Scientist: What surface does this minibinder cover on the glycerol operon regulatory protein from Nesterenkonia?

The target sequence is: MSKDTNRAGVQSVGRAFELIEVLAGQGGAATLSELSIATELPAATVHRLLRTLIDCGYLVQLRDRRYGLSQKLVPLGDVAARRNRR

The 66-residue starting binder is: SNGMPSSEGALLRFYAENLDEILSRVYADMGDPEDAEDDDPDYTDKDAAFLKAVLKKGVEILEANQ

Here is the predicted structure of the unmutated complex.
Amino acid sequence: MSKDTNRAGVQSVGRAFELIEVLAGQGGAATLSELSIATELPAATVHRLLRTLIDCGYLVQLRDRRYGLSQKLVPLGDVAARRNRR
Amino acid sequence: SNGMPSSEGALLRFYAENLDEILSRVYADMGDPEDAEDDDPDYTDKDAAFLKAVLKKGVEILEANQ
């Protein structure tokens, strides 16, 4: 990963992964405000990223303005865990 | 197994370790997305399309090698 990590597209990928990591660290669910504070990104930016992740099936919208990790991530992570143990 | 080490962390590690391959395949499929406009929206429609492509490509690679 040696090129410009500041390219807008790659930057969005890094921000999405950070959101997923924060959600996992907060018990799998968080509000937009909590995510904005934790990532230090503007709430509007976080909201748009969350919508993209929901569209892909990685996150779900919950009640009480919370967003959570989709259950679809569980089997993907299990496959990834097997590969990463090499 | 389920739990802490734990599906999310393993998935993120997979993306981090394979990011160059994932990006290369996305670029081959879509072309390099034009640079986002400077000082512009924090997250354009093109950024969203790129992110979706990256996430989908990563899953495709992961599942192909089950």

Colleague: It covers a largely helical, hydrophobic face edged with charged residues, using two helices and the loop between them. Every structure and every effect on binding we discuss is computed rather than measured. Each mutant is built on, and compared with, the best design so far, which we call the reference.

Scientist: What does L11M+Y15L+L51F do to the starting binder?

Colleague: It is predicted to diminish binding sharply. In the reference, binder L11 rests on target L76, Y15 lies against target F17 and hydrogen-bonds to Y58, and L51 fits among target V13, A16 and T52. The mutant cannot be placed reliably. A lost hydrogen bond or a crowded phenylalanine could be responsible, but the replacements are not separated.

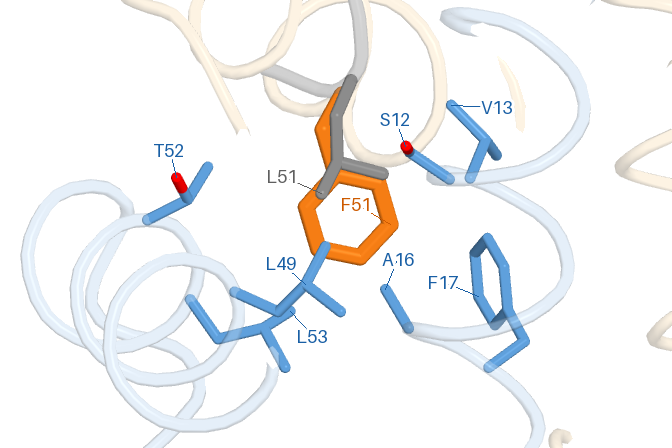
Binder L51F near target V13, A16 and T52, with the old side chain gray, the new one orange and target residues blue. These views use one predicted model apiece and draw its polar contacts as dashes; the discussion ignores those that don't recur across predictions.

Scientist: And D42T+L51V?

Colleague: Predicted binding is about the same, so the reference stays. Binder loop residue 42 only grazes the target either way. The shorter valine keeps target V13 and T52 and trades A16 for S12, while the backbone of binder L55 loses its hydrogen bond to target Y58.

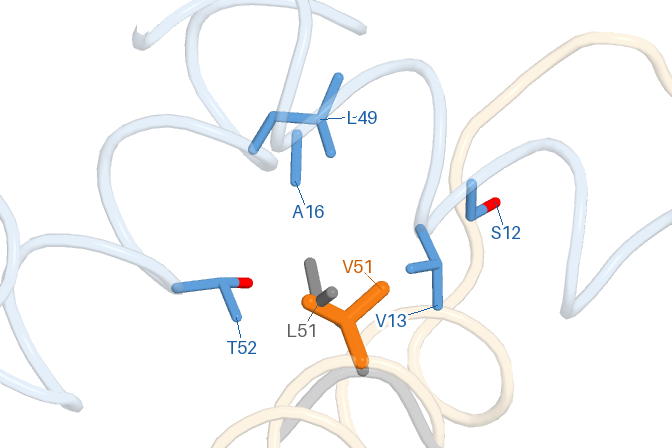
Binder L51V beside target S12, V13, A16 and T52.

Scientist: What about S7T+Y43A?

Colleague: Modelled binding hardly moves. In the first helix, threonine keeps target G77 and adds V74 but drops the hydrogen bond to D78. In the loop, alanine gives up the tyrosine's contacts with target S12, R48, L49 and T52. Binder T44 now meets target R48, which may compensate. Neither replacement is kept.

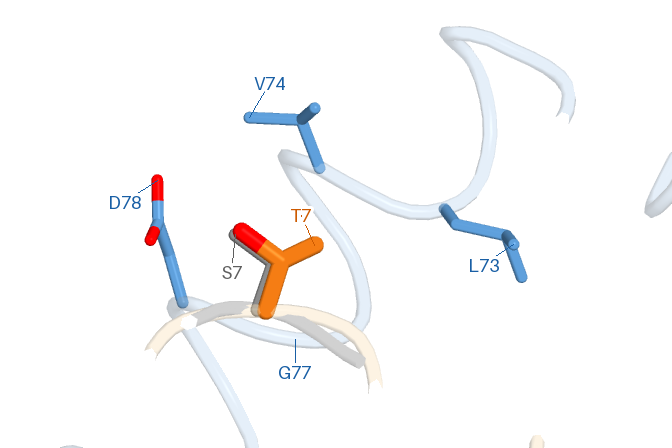
Binder S7T near target V74, G77 and D78.

Scientist: How does D32E fare?

Colleague: It is predicted to boost binding and becomes the reference. The loop aspartate forms a salt bridge with target R7, whereas the longer glutamate has no lasting target partner in this model. The contacts do not explain the gain.

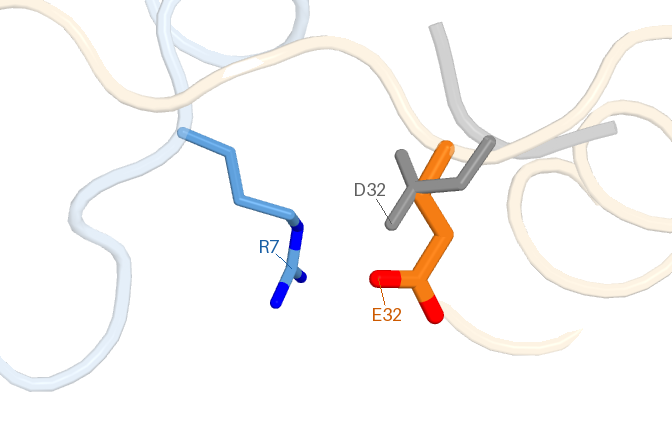
Binder D32E with target R7.

Scientist: What happens with A10F+N65I?

Colleague: No real change in binding is expected, and the reference stands. Phenylalanine keeps the alanine's contacts with target A80 and A81 and reaches G77, while isoleucine settles against target R83. Binder S7 loses its hydrogen bond to target D78 and binder R13 leaves target N84, perhaps offsetting the added packing.

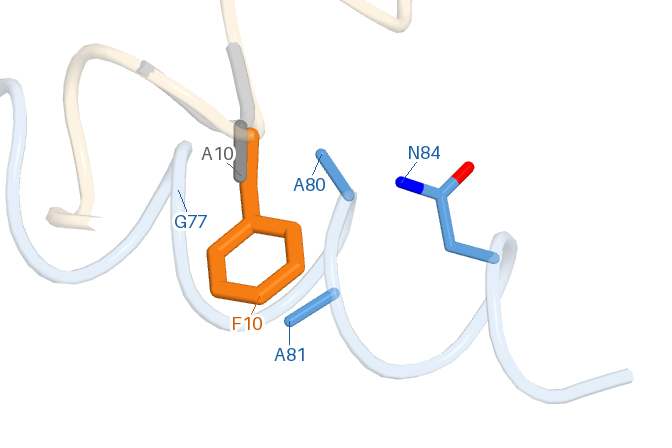
Binder A10F beside target G77, A80 and A81.

Scientist: And A16R+D40G?

Colleague: This pair is predicted to boost binding, and both replacements join D32E in the reference. Where alanine has no stable contact, arginine reaches from the first helix to lie on target F17 and form a salt bridge with E21, although binder L55 leaves target F17. Loop position 40 stays clear of the target. The arginine is a plausible cause, but glycine's flexibility could also matter.

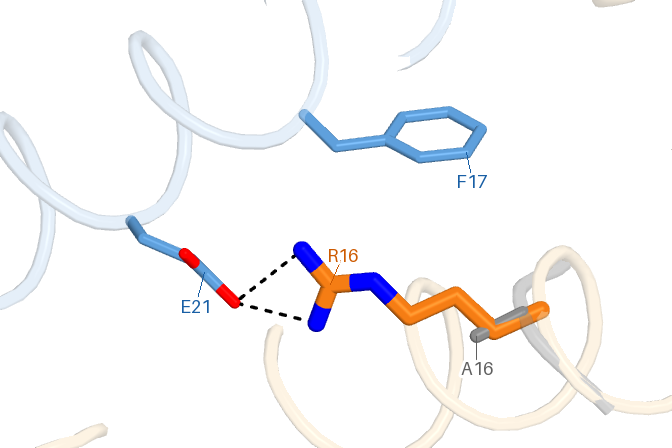
Binder A16R with target F17 and E21.

Scientist: What does D47F+L62Y do?

Colleague: It is predicted to diminish binding greatly and is dropped. In the reference's second helix, D47 touches target A8 and L62 nestles against target L76, V79 and A80. Aromatic rings may be too bulky at either site, but the mutant yields no trustworthy arrangement to inspect.

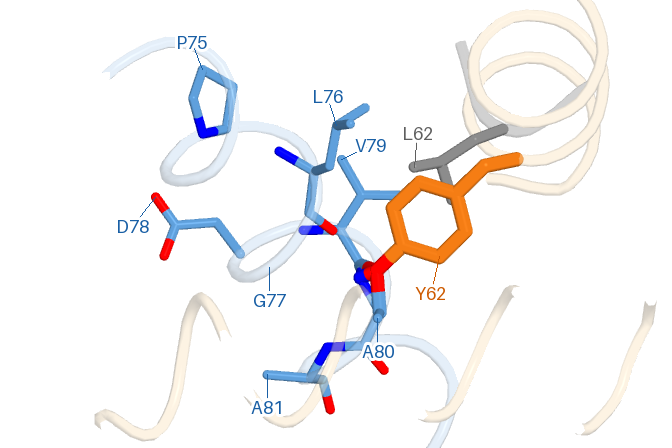
Binder L62Y near target L76, V79 and A80.

Scientist: How about R16K?

Colleague: Computed binding holds level, so arginine stays. Lysine preserves both the packing on target F17 and the salt bridge to E21, suggesting that either long, positive side chain serves. Binder E32 also pairs with target R7 here.

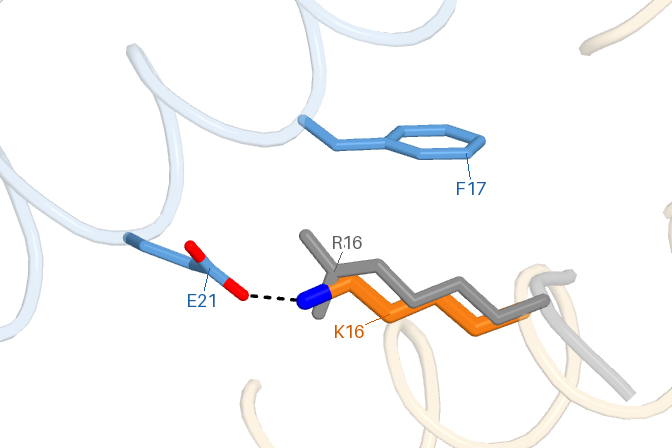
Binder R16K with target F17 and E21.

Scientist: What comes of D20P+Y43F+N65D?

Colleague: The binding prediction is essentially unchanged, as is the reference. Binder position 20 has no steady partner either way. Phenylalanine packs much as tyrosine does, losing the hydrogen bond to target T52 while its backbone gains one to R48. Aspartate forms a salt bridge with target R83. Binder L11 picks up target L73, but binder L62 leaves target L76.

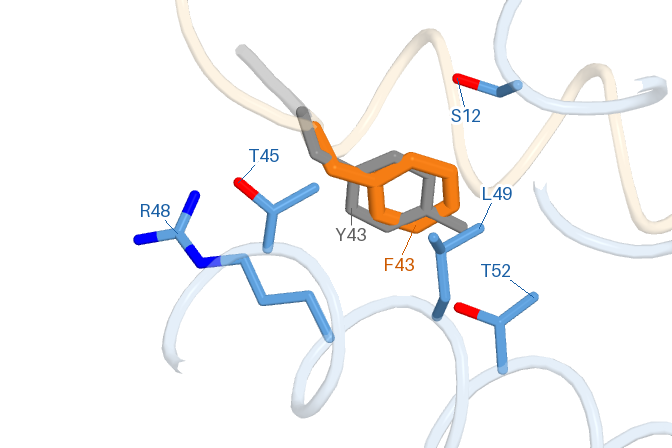
Binder Y43F among target S12, R48, L49 and T52.

Scientist: And L12I+N65D?

Colleague: Expected binding is similar, and neither is carried forward. Isoleucine covers target F17, I20 and E21 just as leucine does. Binder D65 again pairs with target R83 and binder L62 again leaves target L76, so that salt bridge may come at a cost in packing.

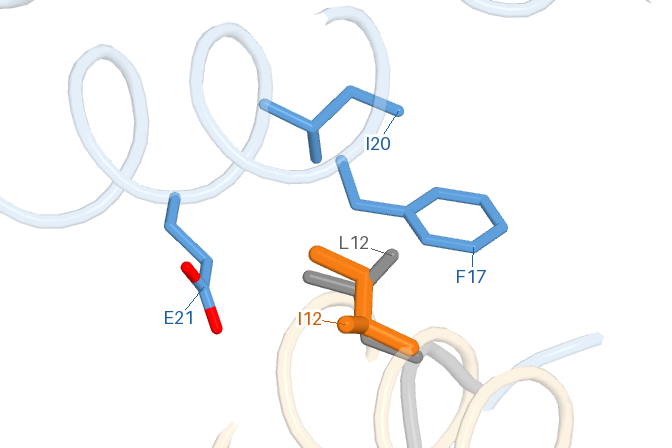
Binder L12I beside target F17, I20 and E21.

Scientist: What does D20S do?

Colleague: It leaves predicted binding about where it is and is not kept. Neither side chain engages the target consistently, which may be why removing the charge matters little here.

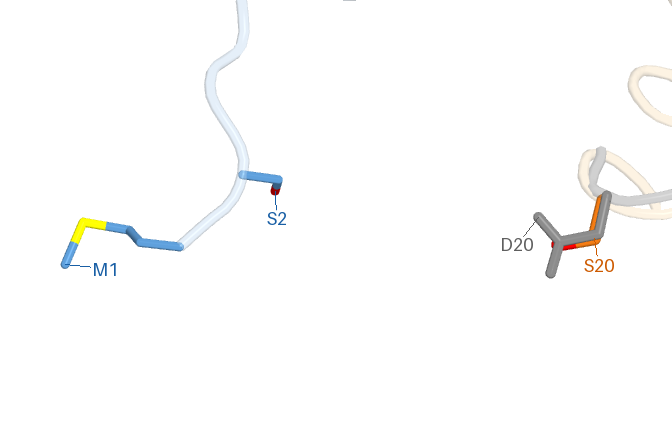
Binder D20S with target M1 and S2.

Scientist: How does E17L fare?

Colleague: The modelled effect on binding is negligible, so glutamate stays. Both side chains merely brush target N84, apparently leaving leucine little to bury itself against. The backbone of binder A10 gains a hydrogen bond to target N84 without evident benefit.

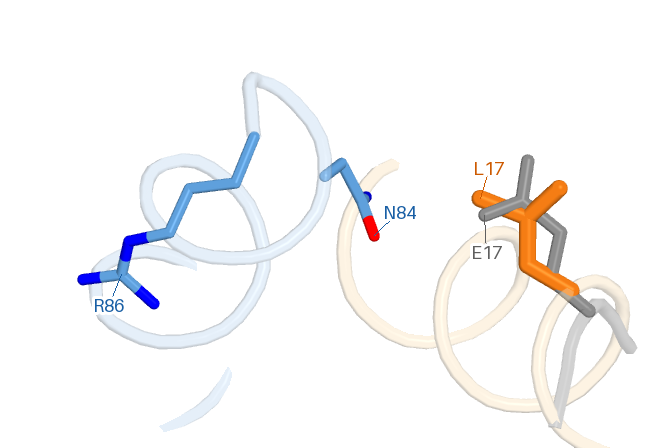
Binder E17L near target N84 and R86.

Scientist: And R16K+E17G?

Colleague: Binding is predicted to match the reference, which stands. Lysine again holds target F17 and E21, and glycine gives up only a glancing contact with target N84.

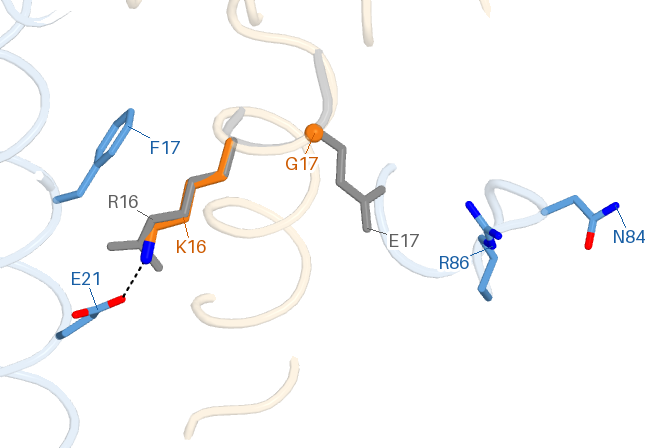
Binder R16K+E17G with target F17, E21, N84 and R86.

Scientist: What about L11Y+F14I+E32D?

Colleague: Together they are predicted to diminish binding severely, and none is kept. In the reference, binder L11 sits on target L76 and binder F14 on target R83, while binder E32 pairs here with target K3. No dependable bound structure emerges for the mutant. Tyrosine may crowd its site, isoleucine lacks a flat face for arginine, and E32D undoes an earlier gain, so blame cannot be assigned.

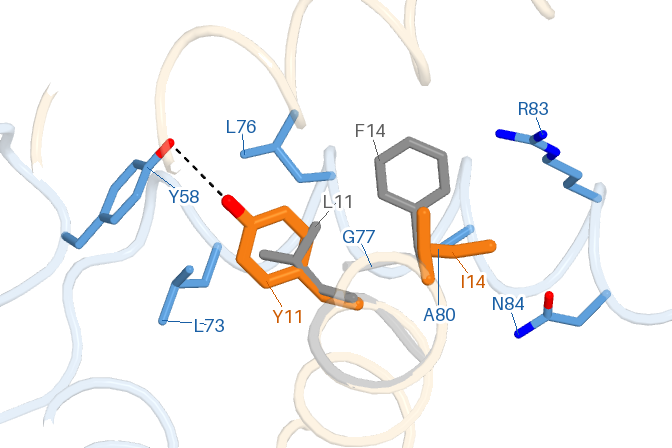
Binder L11Y+F14I near target Y58, L76, A80 and R83.

Scientist: What happens with S7A+F14Y+E63L?

Colleague: The trio is predicted to boost binding and enters the reference. Alanine lies against target V74 and G77 without serine's hydrogen bond to D78. Tyrosine keeps a ring on target R83. In the second helix, leucine meets target V79, where glutamate only skims L76. Binder D42 gains a hydrogen bond to target T45, and binder L62 leaves target L76. More nonpolar contact may help, though no replacement is isolated.

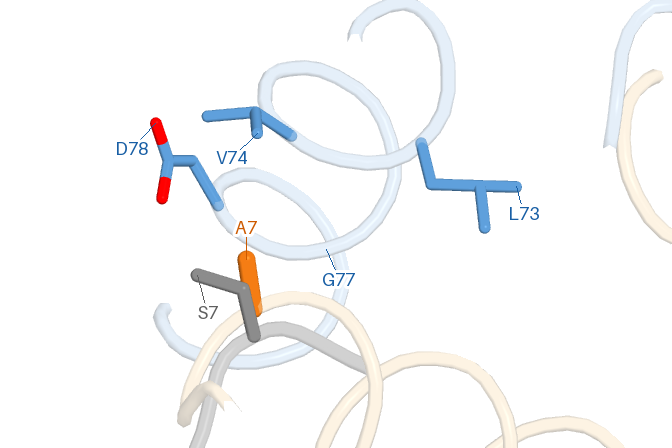
Binder S7A beside target V74, G77 and D78.

Scientist: And G3F+E32I?

Colleague: These are predicted to boost binding strongly, giving a new reference. Neither new side chain holds a steady target contact, and binder position 32 loses its salt bridge to target R7. Binder D20 now pairs with that arginine, and binder E8 and R13 reach target A24 and N84, respectively, while contacts with target A8, V10 and T45 are lost. The benefit may be indirect, but the contacts leave its size unexplained.

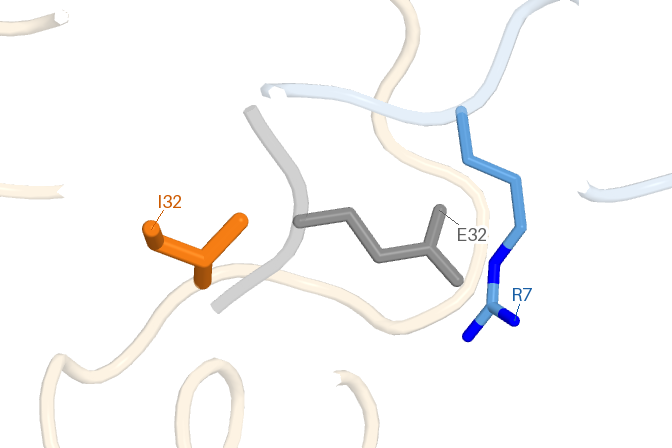
Binder E32I with target R7.

Scientist: How does L11Y+F50N+L55V fare?

Colleague: It is predicted to diminish binding substantially, so the reference stays. Tyrosine keeps target Y58 and L76, adding L73 and a hydrogen bond to Y58. Valine keeps target C56 and Y58. Asparagine loses the phenylalanine's contact with target G9, and binder E34 loses its salt bridge to target R7. Reduced hydrophobic bulk in the second helix may matter, but the tyrosine cannot be cleared.

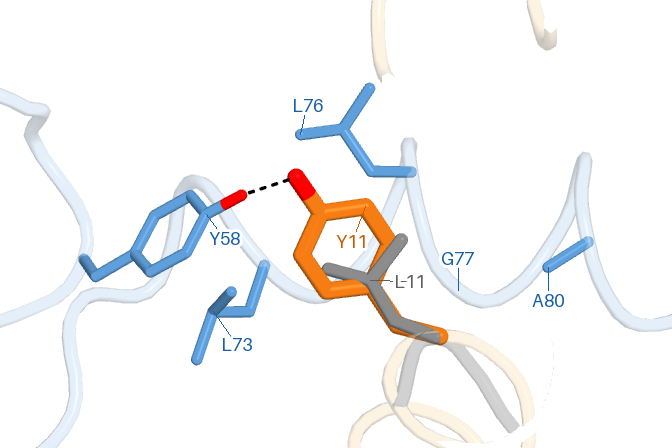
Binder L11Y among target Y58, L73 and L76.

Scientist: What about E8L+D38E?

Colleague: Predicted binding barely shifts, and neither is adopted. Leucine keeps target I20 and L69 but loses A24. In the loop, glutamate keeps the hydrogen bonds to the target backbone at N6, G9 and Q11 and adds V10. Binder A7 and R16 lose their packing on target V74 and F17, respectively, possibly cancelling any gain.

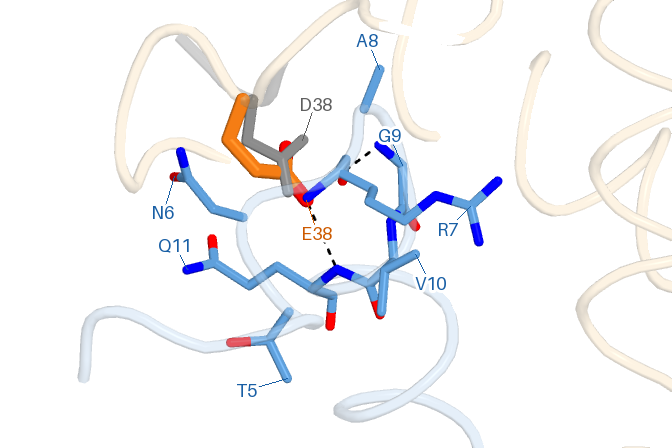
Binder D38E alongside target residues T5 through Q11.

Scientist: Which design ranks best overall?

Colleague: The one carrying G3F+S7A+F14Y+A16R+D32I+D40G+E63L, which has a confidently modelled interface and is predicted to bind far better than the start.

Its sequence is: SNFMPSAEGALLRYYRENLDEILSRVYADMGIPEDAEDDGPDYTDKDAAFLKAVLKKGVEILLANQ

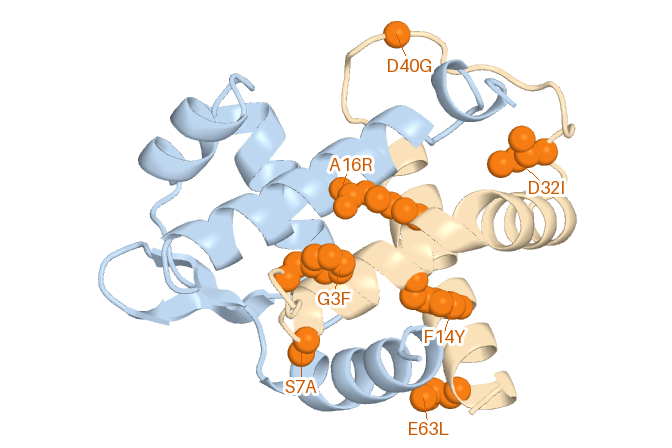
The whole final complex, with the target pale blue, the binder pale orange and side chains that differ from the start as orange spheres.

Scientist: So what does this target want from a binder?

Colleague: The predictions favor hydrophobic side chains at binder positions 11, 12, 51, 54, 55, 59 and 62, covering target V13, F17, Y58, L76 and V79. The best design also sets binder Y14 on target R83, binder Y15 on target F17 and Y58, and binder F50 on target G9. At the edge, arginine or lysine at binder position 16 suits target E21, and an acidic residue at binder position 38 hydrogen-bonds to the target backbone. Binder positions 10, 17, 20, 43 and 65 tolerate the replacements tried, and position 32 needs no salt bridge.

The predictions disfavor combinations that put aromatic rings in place of binder L11, L51 or L62, although each of those mutants also alters other interface residues. Nor do they reliably reward an extra salt bridge or hydrogen bond. They favor keeping the central leucines and aromatics intact while varying the residues around them.